User: The target is a response regulator receiver domain-containing protein from Flavobacterium.

Target sequence: MNKNFIVVDDDSVNNLICRKVIKLVFPEADVLTFTNPEKALLFIKSIYTYSPGKTTIVLLDINMPILSGWDFLEEFEGFDTDVKERLKIYMLSSSTDQLDKDRANENKNVRGYIEKPLCKDSIAKIVF

Starting minibinder: PSPARAIYELIKLTYGAEENGGRITPEGLAELREIISFLKRQNEDLGSPALKKIIDELEEYANQ

Folding the sequences together gives this model.
């Protein structure tokens, strides 16, 4: 019954803000944050490939050093189909660039695009 | 390696265990325990033996 969230953003302050905003809308939500996208990918692969996991919302920043949100999505594409279906990815970005929005819309694993900062209205619109 | 071992080793690597005699650092241990707590809460709804096995192994690493 609890809503599950994973937040991937190299900015730990944004991760804290996201956790607080999510908890305002869903007080019982379980939120795990990562500042390192490589750790997030290994966690998802390790847990969701080898065990059943709950459907989980992933808030994914675009502009991260070394491994960007786009690089994350490229690696995620290679995961098993049942894993990809349980992880509903929303891009979370400061960018208003139409090219970034178009790129997100073209990726079949991306369920939406949310502009930073995260707010209550944005979280309430997520489809579980 | 098991899924739990892979997670544990990456945590150790990213928090500089090599410079700590191969041992998990306090910061790494804090992250490991946060992951364990998240998985335990998830498994309260699922009741998955497979997930429990992963959780139990992670707890063993955390209690070394």
């Amino acid at each position: 019954m609890n809503k599950n969230f994973i937040v991937v953003d190299d900015d730990s302050v944004n991760n804290l803000i996201c956790r607080k905003v999510i908890k305002l809308v869903f007080p019982e939500a379980d939120v795990l944050t990562f500042t390192n996208p490589e750790k997030a990918l290994l966690f998802i692969k390790s847990i969701y490939t080898y065990s059943p996991g709950k459907t989980t919302i992933v808030l994914l920043d675009i502009n991260m050093p070394i491994l960007s949100g786009w690089d994350f999505l490229e690696e995620f594409e290679g995961f098993d189909t049942d894993v990809k279906e349980r992880l509903k990815i929303y891009m979370l970005s400061s960018s208003t660039d139409q090219l970034d929005k178009d790129r997100a819309n073209e990726n079949k694993n991306v369920r939406g695009y949310i502009e930073k900062p995260l707010c209550k209205d944005s979280i309430a619109k997520i489809v579980f | 390696p098991s899924p739990a071992r892979a997670i544990y080793e990456l945590i150790k690597l990213t928090y500089g265990a090599e410079e700590n005699g191969g041992r998990i650092t306090p910061e790494g241990l804090a992250e490991l325990r946060e992951i364990i707590s998240f998985l335990k809460r998830q498994n309260e709804d699922l009741g998955s033996p497979a997930l429990k096995k992963i959780i139990d192994e992670l707890e063993e690493y955390a209690n070394q």

Every structure and every verdict on binding here comes from computation, not experiment. What happens with the binder mutation Arg41Pro?

Reply: The modelled interface deteriorates sharply. Arg41, in the binder's second helix, forms a salt bridge with target Asp30. Proline still touches Asp30 but cannot pair with its charge, and it probably strains the helix too. The starting design remains the parent, the best design so far.

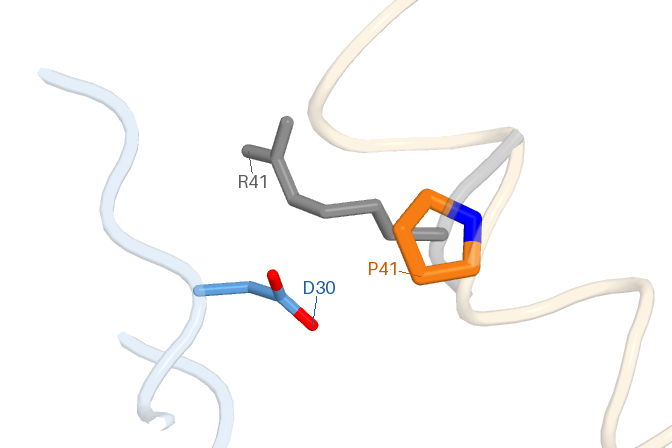
Arg41Pro beside target Asp30, with the old side chain in gray, the new one in orange and the target in blue. Throughout, dashed lines are the polar contacts of just the one model drawn; some don't hold up in repeat predictions, and the text doesn't count them.

User: How does Glu34Trp fare?

Reply: This candidate deteriorates badly. Glu34, also in helix 2, pairs with target Arg19 and rests against target Leu32. With tryptophan, the binder has no reliable predicted placement, so its contacts cannot be read. The large ring may simply be too bulky here.

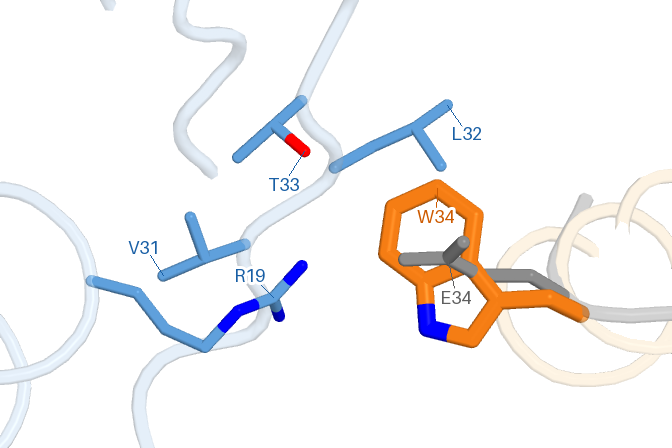
Glu34Trp overlaid on the parent's pose, with target Arg19 and Leu32.

User: And Leu46Asp, in the loop after helix 2?

Reply: The modelled interface suffers a large deterioration. Leu46 lies against target Gly53 and Lys54, whereas the aspartate candidate yields no trustworthy pose. A short, charged side chain seems a poor substitute for leucine's shape and nonpolar surface, even with a lysine nearby.

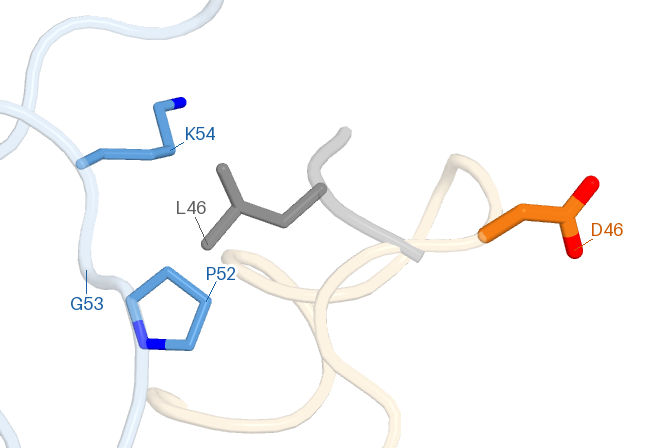
Leu46Asp superimposed on the parent's pose, near target Pro52, Gly53 and Lys54.

User: What does Gln42Phe do?

Reply: It improves the modelled interface, and this candidate becomes the parent. Gln42, late in helix 2, touches target Gly53 and Lys54 and hydrogen-bonds to the Lys54 backbone. Phenylalanine reaches target Asn4, Tyr48, Ser51 and Lys54, with a backbone hydrogen bond to Lys54. The ring probably fills this site more completely.

Nearby, binder Ser48 gains a hydrogen bond to the backbone of target Tyr50, and binder Ala50 settles against that tyrosine, although binder Pro3 and Ile7 lose touch with target Ser46.

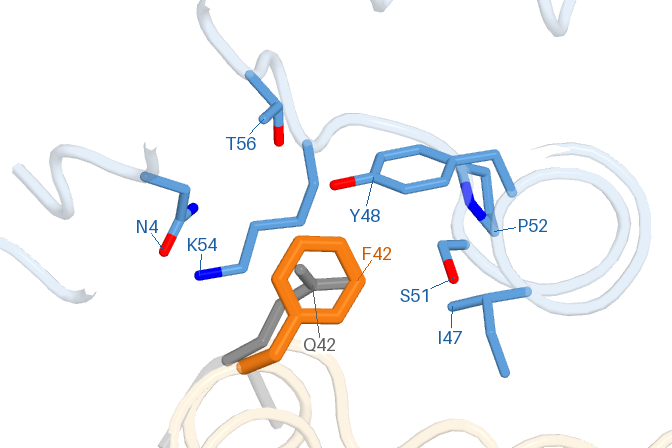
Gln42Phe among target Asn4, Tyr48, Ser51 and Lys54.

User: What about Phe42Asp at that same position?

Reply: The modelled interface deteriorates steeply, so Phe42 stays. Aspartate hydrogen-bonds to target Asn4 and still meets Lys54, but gives up Tyr48 and Ser51. The contacts from binder Ser48 and Ala50 to target Tyr50 also vanish. A small polar group apparently cannot replace the ring's broad packing.

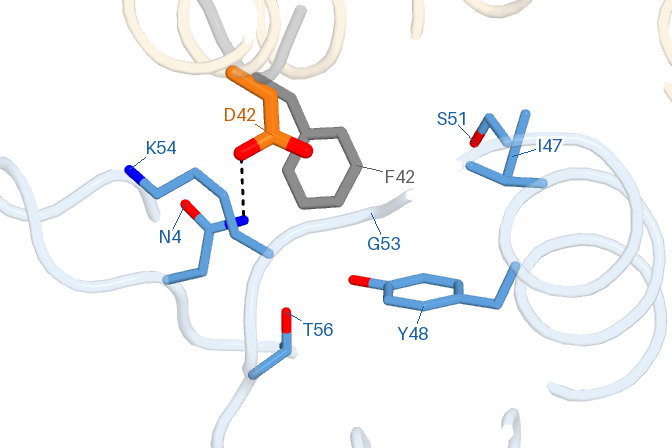
Phe42Asp with target Asn4, Tyr48, Ser51 and Lys54.

User: How does Glu31Gln compare with the parent?

Reply: It brings a large deterioration. Glu31, early in helix 2, makes a salt bridge with target Lys39. Glutamine is similar in size and still touches the lysine, but is neutral. Binder Thr14 also loses its hydrogen bond to Lys39, while binder Tyr15 gains one. The negative charge appears to be what matters.

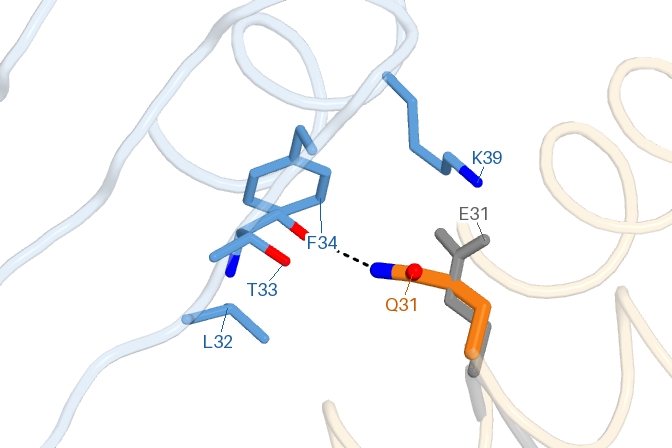
Glu31Gln near target Thr33, Phe34 and Lys39.

User: What is predicted for Leu46Ile?

Reply: The modelled interface deteriorates greatly. Both isomers contact target Ser51 and Lys54, so the local contacts do not explain it. Isoleucine branches closer to the backbone, which might disturb the loop. Farther away, the hydrogen bond from binder Thr14 to target Lys39 is lost.

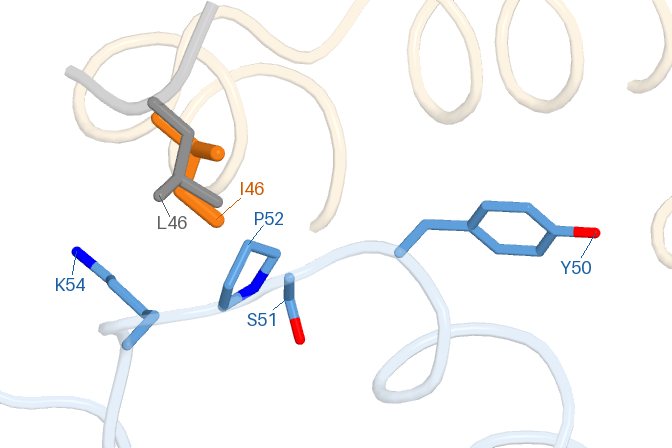
Leu46Ile alongside target Ser51 and Lys54.

User: And Arg41Gly?

Reply: A severe deterioration follows. Glycine only grazes target Asn2 and Asp30, and the salt bridge to Asp30 is gone. Like proline, it removes the charge and is unfavorable within a helix, so either effect could be responsible.

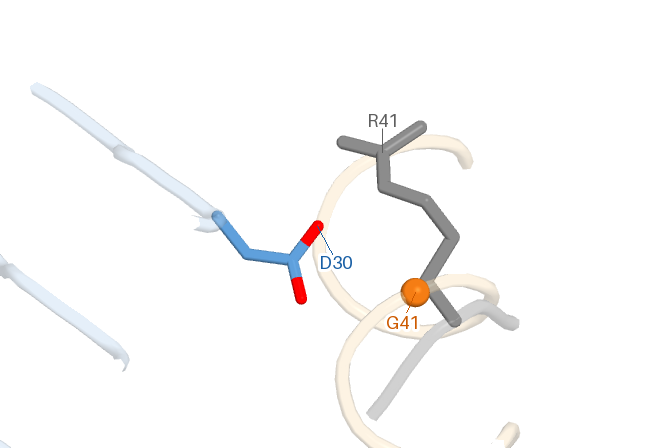
Arg41Gly opposite target Asp30.

User: What happens with Leu10Glu, in helix 1?

Reply: The modelled interface deteriorates markedly. Leu10 lies against target Glu38, Lys39 and Leu42. Glutamate keeps the last two contacts but forms no salt bridge with the lysine. An acid may be costly beside nonpolar Leu42 and close to the like-charged Glu38.

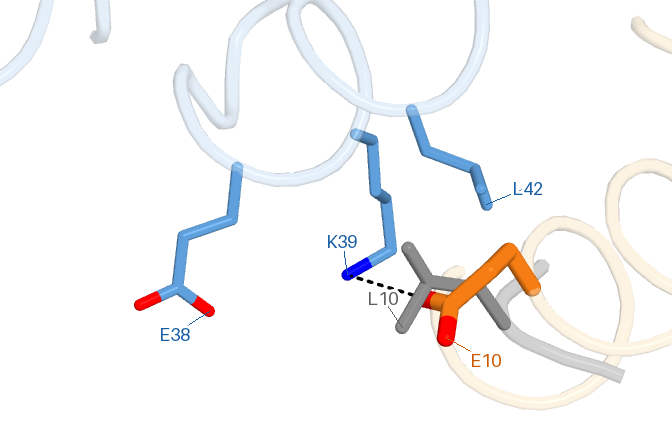
Leu10Glu facing target Glu38, Lys39 and Leu42.

User: How about Ala50Val, in helix 3?

Reply: The modelled interface is essentially unchanged, and the parent keeps alanine. Either side chain rests on target Tyr50, though with valine, binder Ser48 loses its hydrogen bond to that residue's backbone. The extra bulk seems to offer no net benefit.

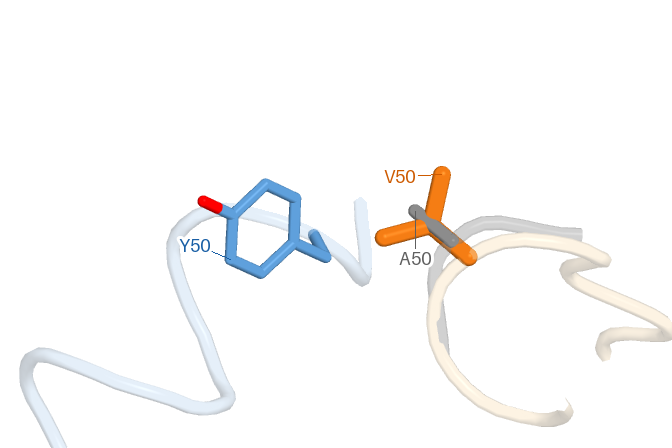
Ala50Val next to target Tyr50.

User: What does Ile54Met do?

Reply: It makes the modelled interface deteriorate sharply. Ile54, in helix 3, sits against target Ile47 and Tyr50. Methionine keeps both and adds target Ser46, while binder Thr14 loses its hydrogen bond to target Lys39. The local contacts give no clear explanation, though a flexible chain may pack less firmly than branched isoleucine.

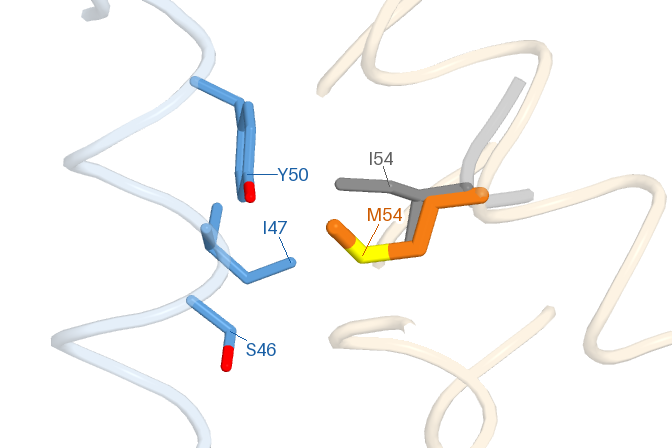
Ile54Met with target Ser46, Ile47 and Tyr50.

User: And Leu10Ala?

Reply: The modelled interface improves, so Ala10 joins Phe42 in the parent. Alanine retains the contact with target Lys39 and drops those with Glu38 and Leu42. Lost contacts do not by themselves explain a gain. Taken with the glutamate result, this suggests that a small, neutral side chain fits most easily, and alanine also suits a helix.

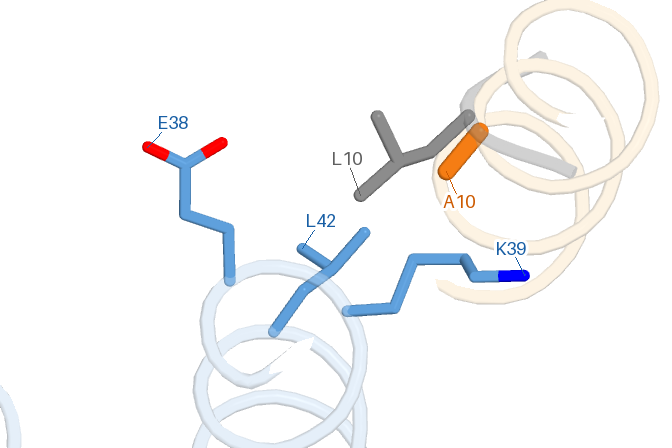
Leu10Ala beside target Glu38, Lys39 and Leu42.

User: How does Glu31Leu fare?

Reply: Here the modelled interface deteriorates. Leucine forfeits the salt bridge to target Lys39 and merely brushes target Thr33 and Phe34. Both a polar and a nonpolar neutral replacement fall short, which strengthens the case for an acid at this position.

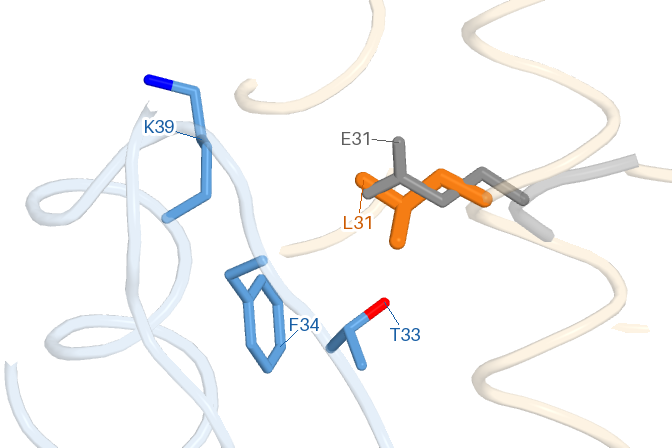
Glu31Leu near target Thr33, Phe34 and Lys39.

User: What is the outcome of Phe38Val?

Reply: The deterioration is large. Phe38, midway along helix 2, spans target strand residues Asp30, Val31 and Leu32 and reaches Phe43 on a target helix. The valine candidate cannot be placed with confidence, plausibly because its side chain is too short to cover that surface.

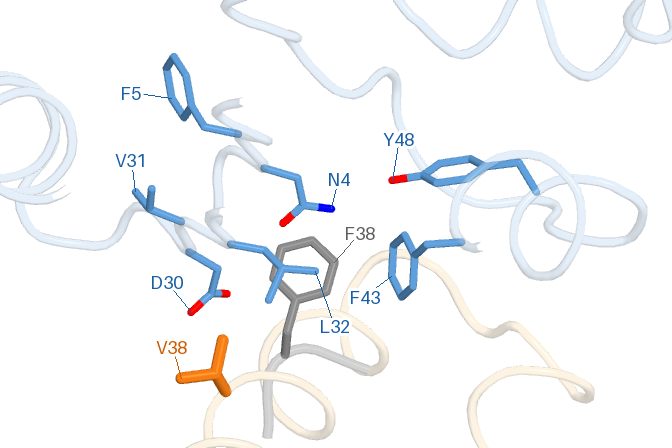
Phe38Val among target Asp30, Val31, Leu32 and Phe43.

User: What about Tyr15Ser?

Reply: This mutation improves the modelled interface and is carried forward with Ala10 and Phe42. Tyr15, in helix 1, only skims target Lys39, and serine makes no consistent target contact. No new interaction accounts for the gain, but removing a bulky ring might ease crowding around the lysine.

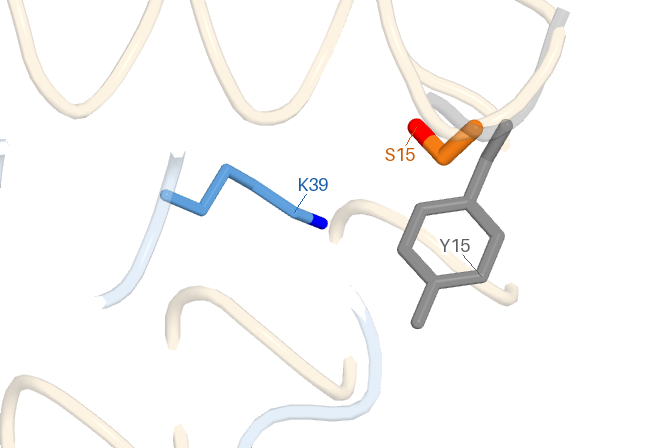
Tyr15Ser and target Lys39.

User: How does Phe38Lys turn out?

Reply: The modelled interface deteriorates heavily. The parent's ring covers target Asp30, Val31, Leu32 and Phe43, while lysine leaves no dependable pose. Although it could in principle pair with Asp30, both this result and the valine one suggest that the patch needs a broad, nonpolar side chain.

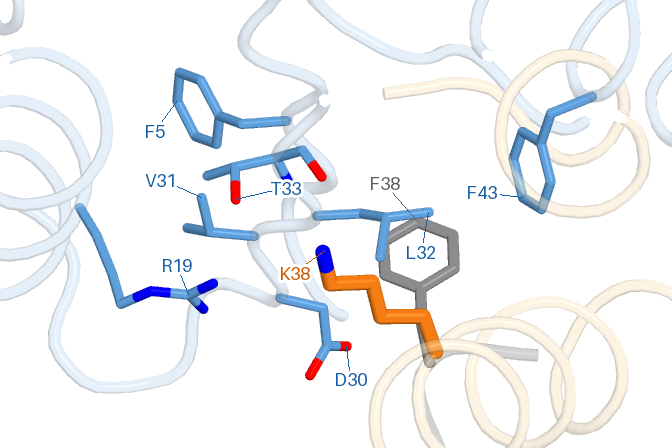
Phe38Lys overlaid on the parent's pose, with target Asp30, Val31, Leu32 and Phe43.

User: And Glu34Gly?

Reply: The modelled interface holds about level, and the parent keeps glutamate. Glycine loses the salt bridge to target Arg19 and scarcely reaches target Leu32. That bridge therefore looks dispensable, and tryptophan's earlier effect more likely reflects bulk than lost charge.

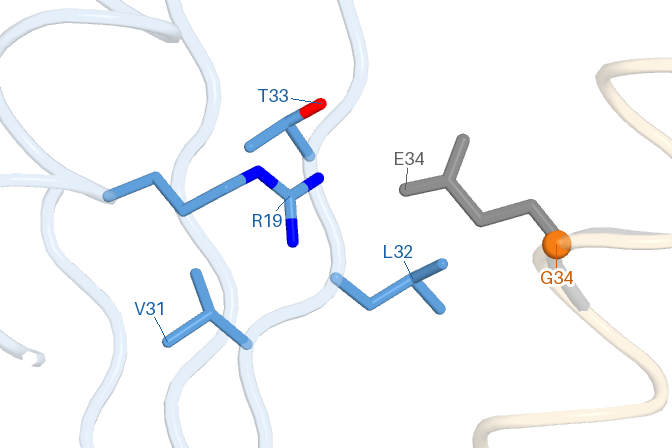
Glu34Gly near target Arg19 and Leu32.

User: Which design is best overall, and what does this target want from a binder?

Reply: The best is Leu10Ala + Tyr15Ser + Gln42Phe, whose modelled interface is confidently predicted and greatly improved over the start.

Final sequence: PSPARAIYEAIKLTSGAEENGGRITPEGLAELREIISFLKRFNEDLGSPALKKIIDELEEYANQ

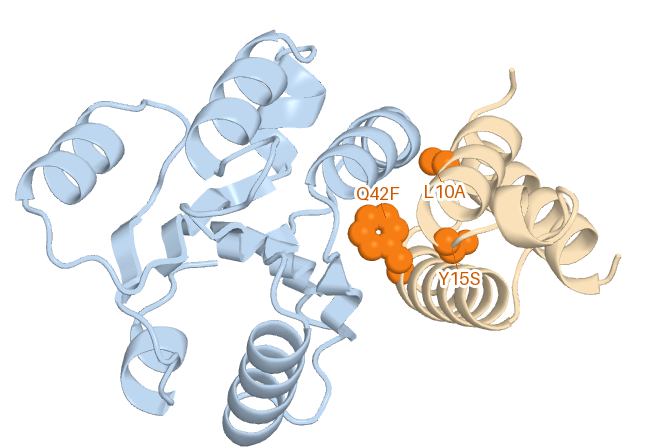
The final complex, with the target in pale blue, the binder in pale orange and the side chains of Ala10, Ser15 and Phe42 as orange spheres.

The predictions favor two aromatic anchors on binder helix 2: Phe38 over target Val31, Leu32 and Phe43, and Phe42 among target Asn4, Tyr48, Ser51 and Lys54. They also favor keeping binder Leu46 against target Ser51 and Lys54, and binder Ile54 against target Ile47 and Tyr50, where even similar side chains fare poorly. Binder Ile35, Leu39 and Leu51 add nonpolar packing, though no candidate tests them.

Among the charges, the models prefer an acid at binder position 31 for target Lys39 and arginine at 41 for target Asp30, while the salt bridge from position 34 appears optional. On helix 1, they favor small, neutral side chains at 10 and 15, near Thr14 and its hydrogen bond to target Lys39.

They disfavor acids at binder positions 10, 42 and 46, valine or lysine at 38, tryptophan at 34, and proline or glycine at 41.